Engineer: The starting design is a 67-residue minibinder with this sequence: NEEEGEDEEVRRELAFLANQRFVDNMIYELGKRGVSREEIREIVLDFIRRFPEFRPLIDYVEEFFAN

Its target is a toxin subunit of a toxin-antitoxin system from Ignavibacteriota, possibly just one domain: MSLTKEKILEELRNRKDILINEYDVKSISLAGSYATNKNNENSDIDFIVEFNKASYDSLFNLKNFLENLFTKRVDIIRLRPSIKKRSLDLIKKDMINV

Structure prediction before any mutation:
Amino acid sequence: MSLTKEKILEELRNRKDILINEYDVKSISLAGSYATNKNNENSDIDFIVEFNKASYDSLFNLKNFLENLFTKRVDIIRLRPSIKKRSLDLIKKDMINV
Amino acid sequence: NEEEGEDEEVRRELAFLANQRFVDNMIYELGKRGVSREEIREIVLDFIRRFPEFRPLIDYVEEFFAN
């Protein structure tokens, strides 16, 4: 069965505590082709993520975890805490919060 | 005017995020190939020094590997 927006959101919501507690995630949202239902079998899954304290370990472990979970390439757009609200609003136009 | 200045600031911030995304992907792919954390740091910093549009990421990269 092909991977869908709804399935991705369900899997992430079920794992929200793990994402927060083990992967240092402050927030995570689905973006890109899966968020807009324009995905195909070759599409990467795009996430927009804010970490509490971004590091090599947090990025590598999360990206690896998500790729194993969905058996797909995962691309992470990492937000800094200092991002301007106007920039954030533009980035968020086509994303779905988890 | 202030509106044009704000649009330019947003444009620079979005460019920073795109460049950060590129560097984050480079770091991840090197790590997947078994390159050590120390070697990845050096490869990425050397890349940033060579390509001026990535220079704003220097502090980000140093902080990223310090933790």

How does the binder sit?

Analyst: Every structure and outcome here is computed rather than measured. The binder's first helix lies along the target. Its early acidic residues pair with target Lys84 and Arg86, while Val10, Leu14 and Leu17 meet target Leu90 and Ile91. Further along, binder Arg21 forms salt bridges with target Asp46 and Asp75, and binder Tyr28 rests against the target helix bearing Phe60. The second and third binder helices help surround target Tyr56.

Engineer: What does L14V do in the first helix?

Analyst: It is predicted to weaken binding. Binder Leu14 rests against target Ile91, whereas valine holds no lasting contact. The shorter side chain probably cannot reach that hydrophobic partner.

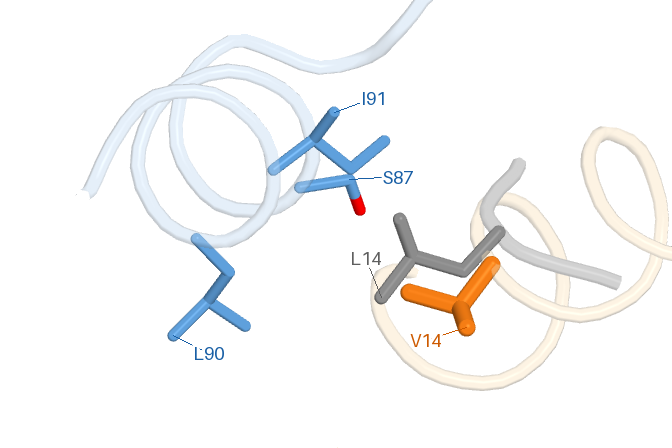
L14V near target Ser87, Leu90 and Ile91, with the old side chain gray, the new one orange and target residues blue. Dashes in these pictures mark polar contacts in a single prediction; a bond that most other predictions lack is treated as absent in the text.

Engineer: And F65I, in the third helix?

Analyst: Predicted binding is about the same, so the starting design stays. Binder Phe65 lies against target Tyr56, which isoleucine only grazes. That ring contact seems to contribute little.

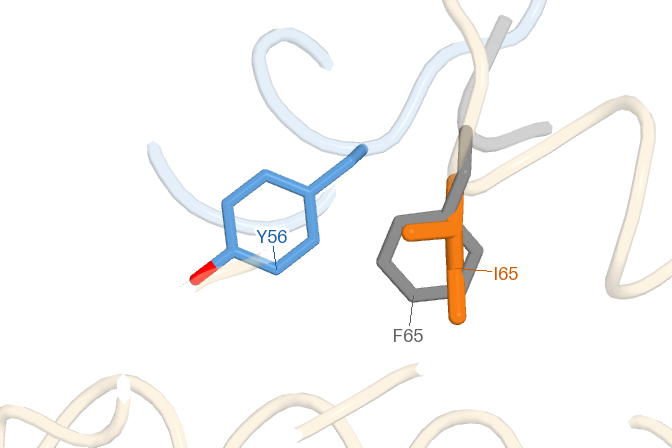
F65I beside target Tyr56.

Engineer: What about its neighbor, F64L?

Analyst: That is predicted to strengthen binding and becomes the best design so far. Leucine keeps the backbone hydrogen bond to target Tyr56 and the packing with Ser55, Tyr56 and Leu59. It gives up the phenylalanine's contacts with target Ala54 and Arg78, and binder Asp24 loses its salt bridge to Arg78. The lost contacts don't explain a gain, though a smaller, nonaromatic side chain may fit more comfortably.

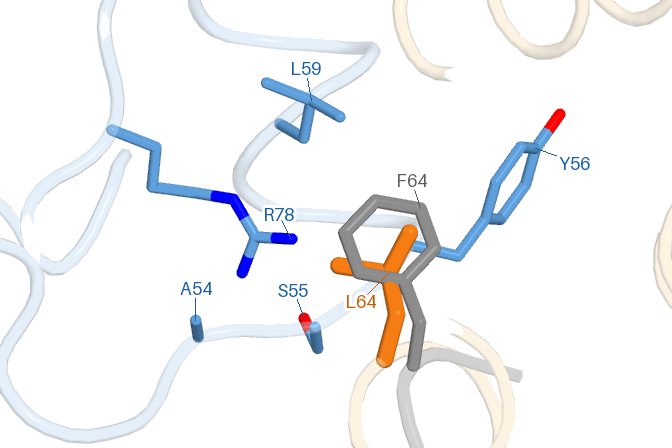
F64L among target Ala54, Ser55, Tyr56, Leu59 and Arg78.

Engineer: Keeping Leu64, how does E63R fare?

Analyst: It is computed to be unfavorable. Binder Glu63 only brushes target Ala54, arginine finds no stable partner, and binder Asn67 leaves target Lys53. Positive charge may be unwelcome near the target's Arg78 and Arg80.

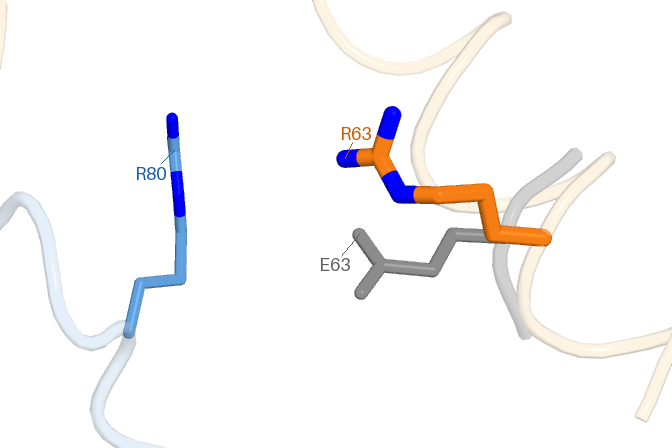
E63R near target Arg80.

Engineer: Suppose Y28H and N67K come together.

Analyst: The pair is predicted to weaken binding. Like the binder's tyrosine, histidine contacts target Phe60, Lys63 and Asn64, but it loses Glu67 and hydrogen-bonds to Asn64 instead. At the binder's tail, lysine drops the asparagine's contact with target Lys53. Either replacement could be responsible.

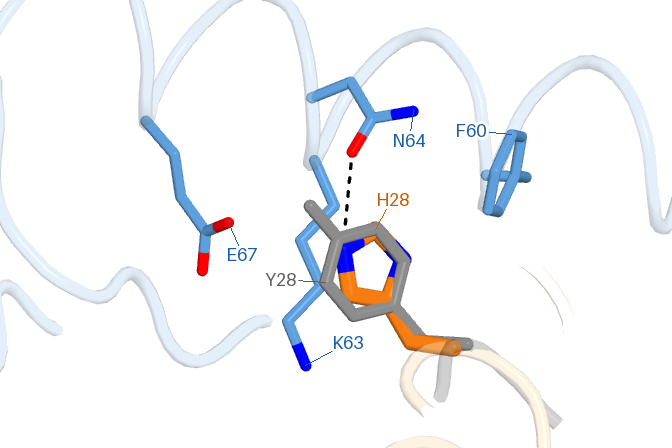
Y28H with target Phe60, Lys63, Asn64 and Glu67.

Engineer: What happens with D59P in the third helix?

Analyst: It is computed to be favorable, and Pro59 joins Leu64 in the best design so far. Neither aspartate nor proline has a steady hold on the target. Elsewhere, binder Gln20 now packs against target Arg78, and binder Asp24 regains its salt bridge there. Proline restricts the backbone, so it may help indirectly by setting the helix's position.

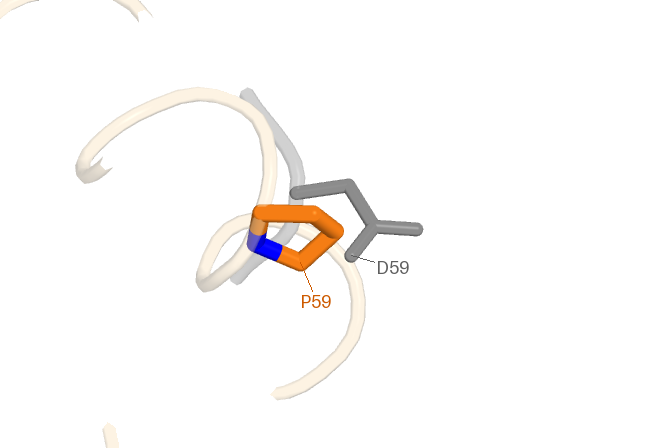
D59P, with no target residue close enough to draw.

Engineer: How about E13Q with L64F?

Analyst: Together they are predicted to weaken binding. Binder Gln13 keeps the glutamate's contacts with target Ile83, Lys84 and Ser87 and adds a hydrogen bond to the Ser82 backbone. Binder Phe64 reaches target Leu59 and Arg78 again. The earlier preference for leucine makes the ring a suspect, but losing the glutamate's charge could also matter.

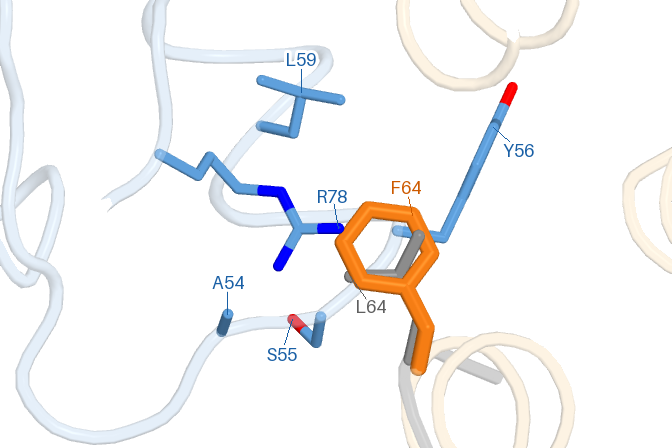
L64F among target Ala54, Ser55, Tyr56, Leu59 and Arg78.

Engineer: And F16Y in the first helix?

Analyst: This design is computed to be unfavorable. Binder Phe16 has no persistent contact by now, while tyrosine lies against target Arg80. Binder Glu13 gains a salt bridge to Arg80 and binder Leu17 meets target Ile91, but binder Asp24 loses its bridge to target Arg78. That loss may outweigh the gains, though the contacts don't settle it.

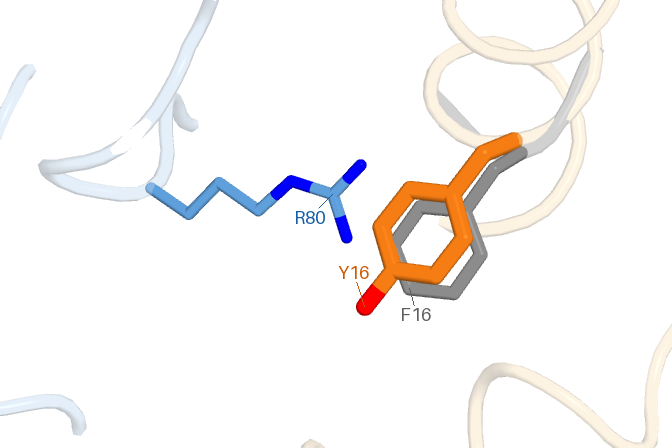
F16Y beside target Arg80.

Engineer: What does E38A do in the second helix?

Analyst: It leaves predicted binding essentially unchanged and isn't kept. Neither side chain engages the target. Binder Glu13 and Tyr60 gain polar contacts with target Arg80, and binder Glu29 with target Arg73, without evident benefit.

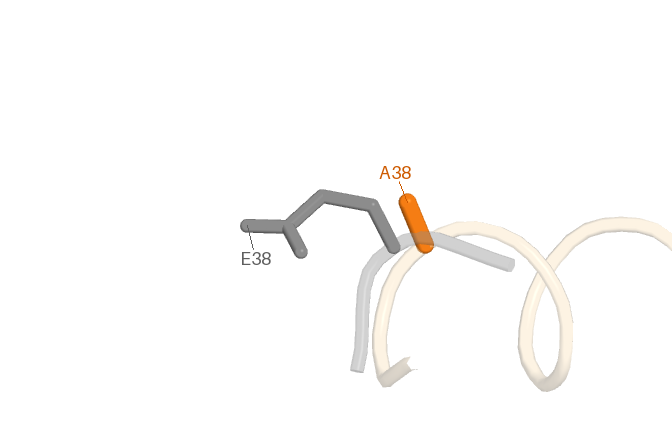
E38A, with no target residue near enough to show.

Engineer: What about Y28R plus F65I?

Analyst: They are predicted to weaken binding sharply. The binder has no reliable placement, so new contacts can't be read. Since F65I alone was neutral earlier, suspicion falls on Y28R, which removes the ring lying against target Phe60 and puts a positive charge near target Lys63.

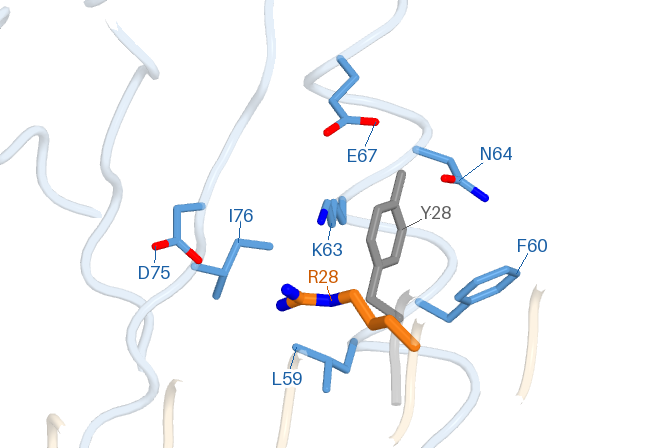
Y28R with nearby target residues including Phe60, Lys63, Asn64 and Glu67.

Engineer: And L17E with D24L?

Analyst: That combination is computed to be strongly unfavorable. Binder Leu17 lightly touches target Arg78, Leu79, Ile83 and Ile91, while glutamate sits against Ile77. Binder Leu24 keeps the aspartate's contact with target Leu59 but cannot form its salt bridge to Arg78. Binder Glu13 also loses hydrogen bonds to target Lys84 and Ser87. A charge in largely hydrophobic surroundings is a plausible cost, but neither replacement is isolated.

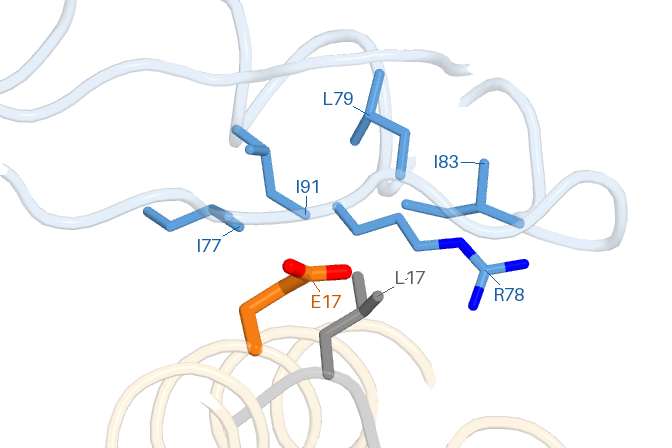
L17E among target Ile77, Arg78, Leu79, Ile83 and Ile91.

Engineer: How does F16Y fare alongside D24A?

Analyst: The pair is predicted to strengthen binding, and both enter the best design so far. Binder Tyr16 again meets target Arg80, while Ala24 gives up the aspartate's contacts with target Leu59 and Arg78. Binder Glu6, Val10 and Glu13 gain packing with target Arg86, Leu90 and Arg80 respectively, although Glu13 loses hydrogen bonds and binder Leu14 leaves target Ile91.

Because F16Y alone was unfavorable, alanine makes the difference when Tyr16 is present. Perhaps it avoids burying an aspartate that has lost its partner. D24A alone remains untested.

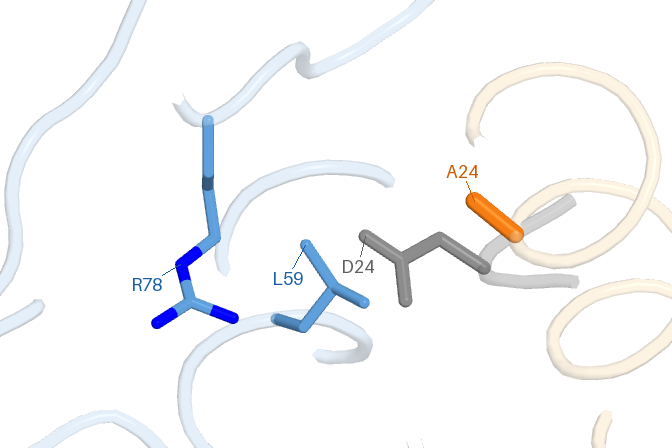
D24A beside target Leu59 and Arg78.

Engineer: From there, what does E9D do?

Analyst: It is computed to be neutral and isn't carried forward. Binder Glu9 packs against target Lys84, while the shorter aspartate forms a salt bridge with it. Either acid seems to serve.

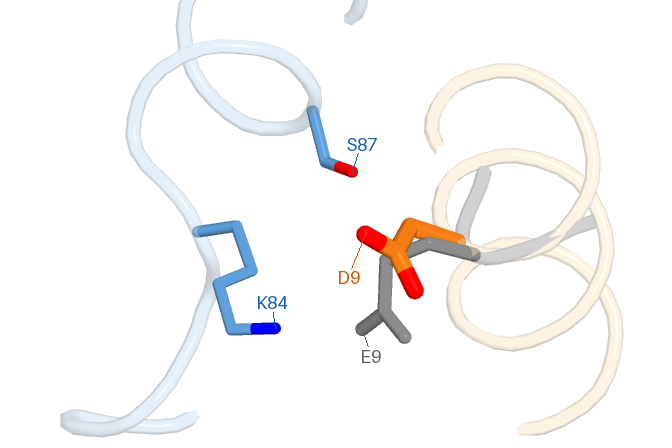
E9D near target Lys84 and Ser87.

Engineer: And D7L nearby?

Analyst: Predicted binding hardly moves, so Asp7 stays. Leucine loses the salt bridge to target Arg86, and binder Glu6 stops packing against that arginine. Water may compete for these charges, making the pairing worth little.

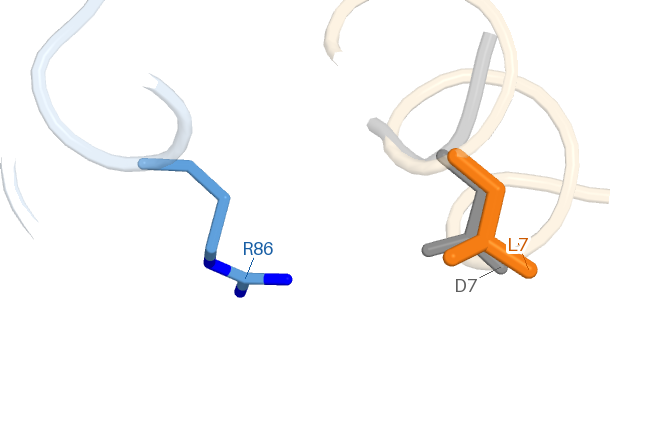
D7L beside target Arg86.

Engineer: What comes of Y16Q with E63A?

Analyst: They are predicted to weaken binding considerably. Binder Gln16 loses the tyrosine's contact with target Arg80. Binder Glu63 by now forms a salt bridge with target Arg78, whereas alanine merely grazes Ala54. Binder Glu13 also shifts from target Arg80 toward Lys84 and Ser87. Loosening both arginines could explain the drop, though each replacement's share is unknown.

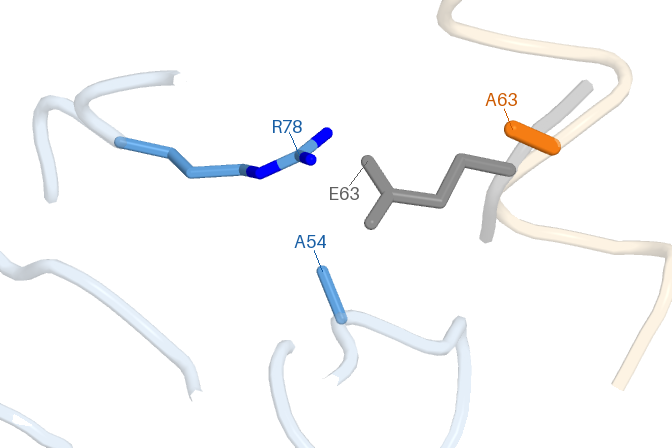
E63A near target Ala54 and Arg78.

Engineer: How about F65W?

Analyst: It is computed to be about neutral and isn't kept. Tryptophan rests on target Tyr56 as phenylalanine does, and binder Lys32 and Asn67 add hydrogen bonds to target Asn64 and the Ala54 backbone. Taken with the isoleucine result, this suggests a position tolerant of different hydrophobic shapes.

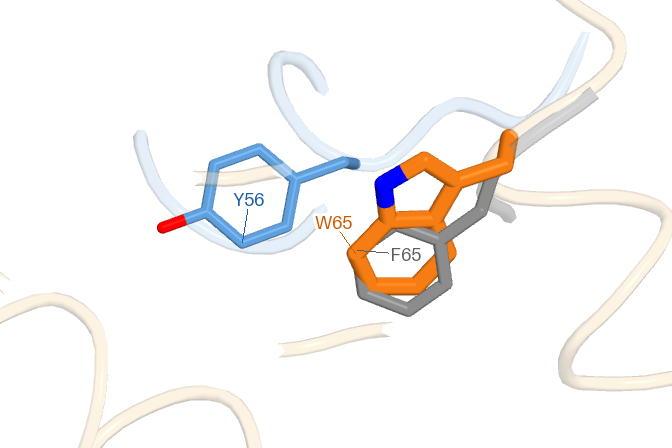
F65W beside target Tyr56.

Engineer: And L64Y?

Analyst: It is predicted to weaken binding. Tyrosine preserves the backbone hydrogen bond to target Tyr56 and packs with Tyr56 and Leu59, but loses the leucine's contacts with target Ala54 and Ser55. As with phenylalanine, a ring seems to fit less well.

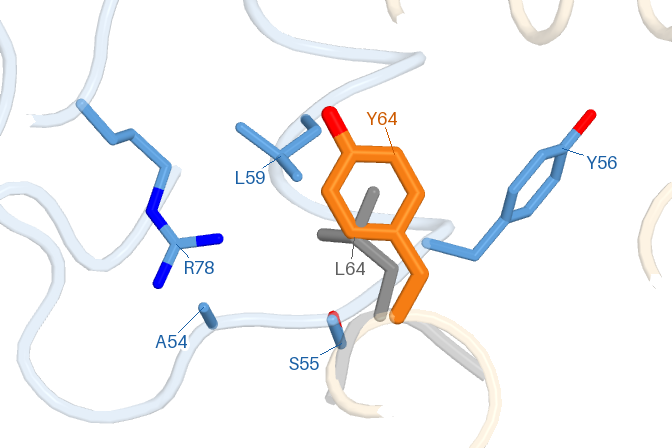
L64Y among target Ala54, Ser55, Tyr56, Leu59 and Arg78.

Engineer: What about Q20Y together with E63I?

Analyst: The result is computed to be very unfavorable. Binder Tyr20 lies against target Ile77 and Arg78 but lacks the glutamine's hydrogen bond to the Arg78 backbone. Binder Ile63 only skims target Ala54, with no salt bridge to Arg78. Both remove polar links to the same arginine, and either could drive the loss.

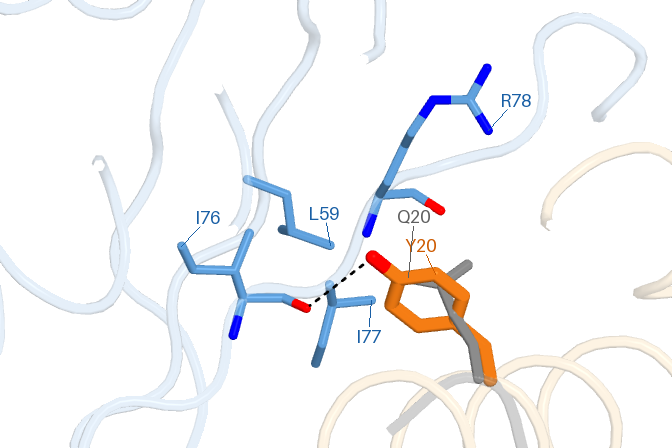
Q20Y near target Leu59, Ile76, Ile77 and Arg78.

Engineer: And E6Y with Q20D?

Analyst: These are predicted to weaken binding greatly. Binder Tyr6 still touches target Arg86 but loses the glutamate's salt bridge. Binder Asp20 gains a salt bridge to target Arg78 at the expense of the glutamine's packing and backbone hydrogen bond. Binder Glu13 and Leu17 also leave target Arg80 and Leu79. Charge pairing may be a poor substitute for glutamine's fit, but E6Y could contribute too.

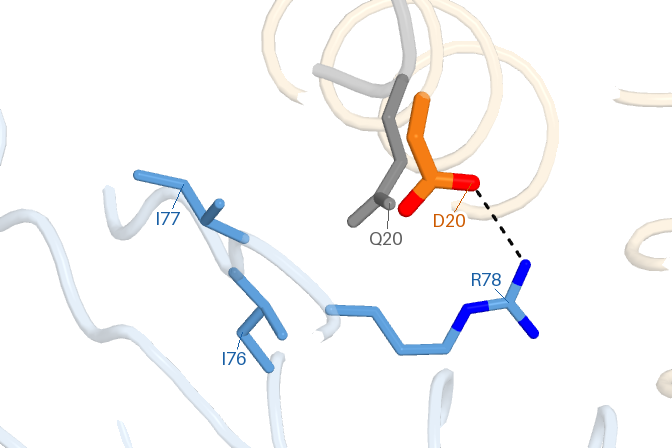
Q20D near target Ile76, Ile77 and Arg78.

Engineer: Which design is best overall?

Analyst: The one carrying F16Y, D24A, D59P and F64L. It is predicted to bind far more strongly than the start, with a confidently modelled interface: NEEEGEDEEVRRELAYLANQRFVANMIYELGKRGVSREEIREIVLDFIRRFPEFRPLIPYVEELFAN

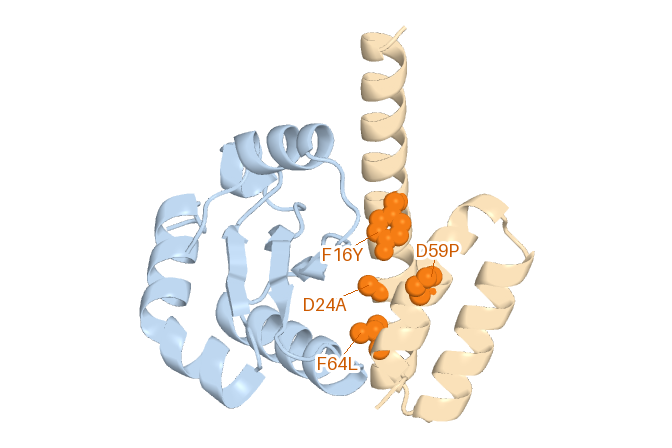
The final complex, with the target pale blue, the binder pale orange and side chains that differ from the start as orange spheres.

Engineer: What does this target want from a binder?

Analyst: The predictions favor leucine over an aromatic ring at binder position 64, beside the backbone hydrogen bond to target Tyr56, and proline at binder position 59. They favor binder Tyr16 against target Arg80 when position 24 is alanine, and leucine over valine at position 14.

With less certainty, since the evidence is mostly from paired replacements, they favor binder Gln20 and Glu63 holding target Arg78, binder Glu13 near target Arg80, hydrophobic Leu17 by target Leu79, and binder Tyr28 against target Phe60. Binder Arg21 and Asn25 supply polar contacts around target Asp75, but their importance is untested. Binder positions 7, 9, 38 and 65 tolerate the replacements tried.

The predictions argue against arginine at binder position 63, and probably against arginine at 28 or an acid at 17. They also discourage judging a replacement by added contacts alone, since extra salt bridges and hydrogen bonds often bring no computed gain.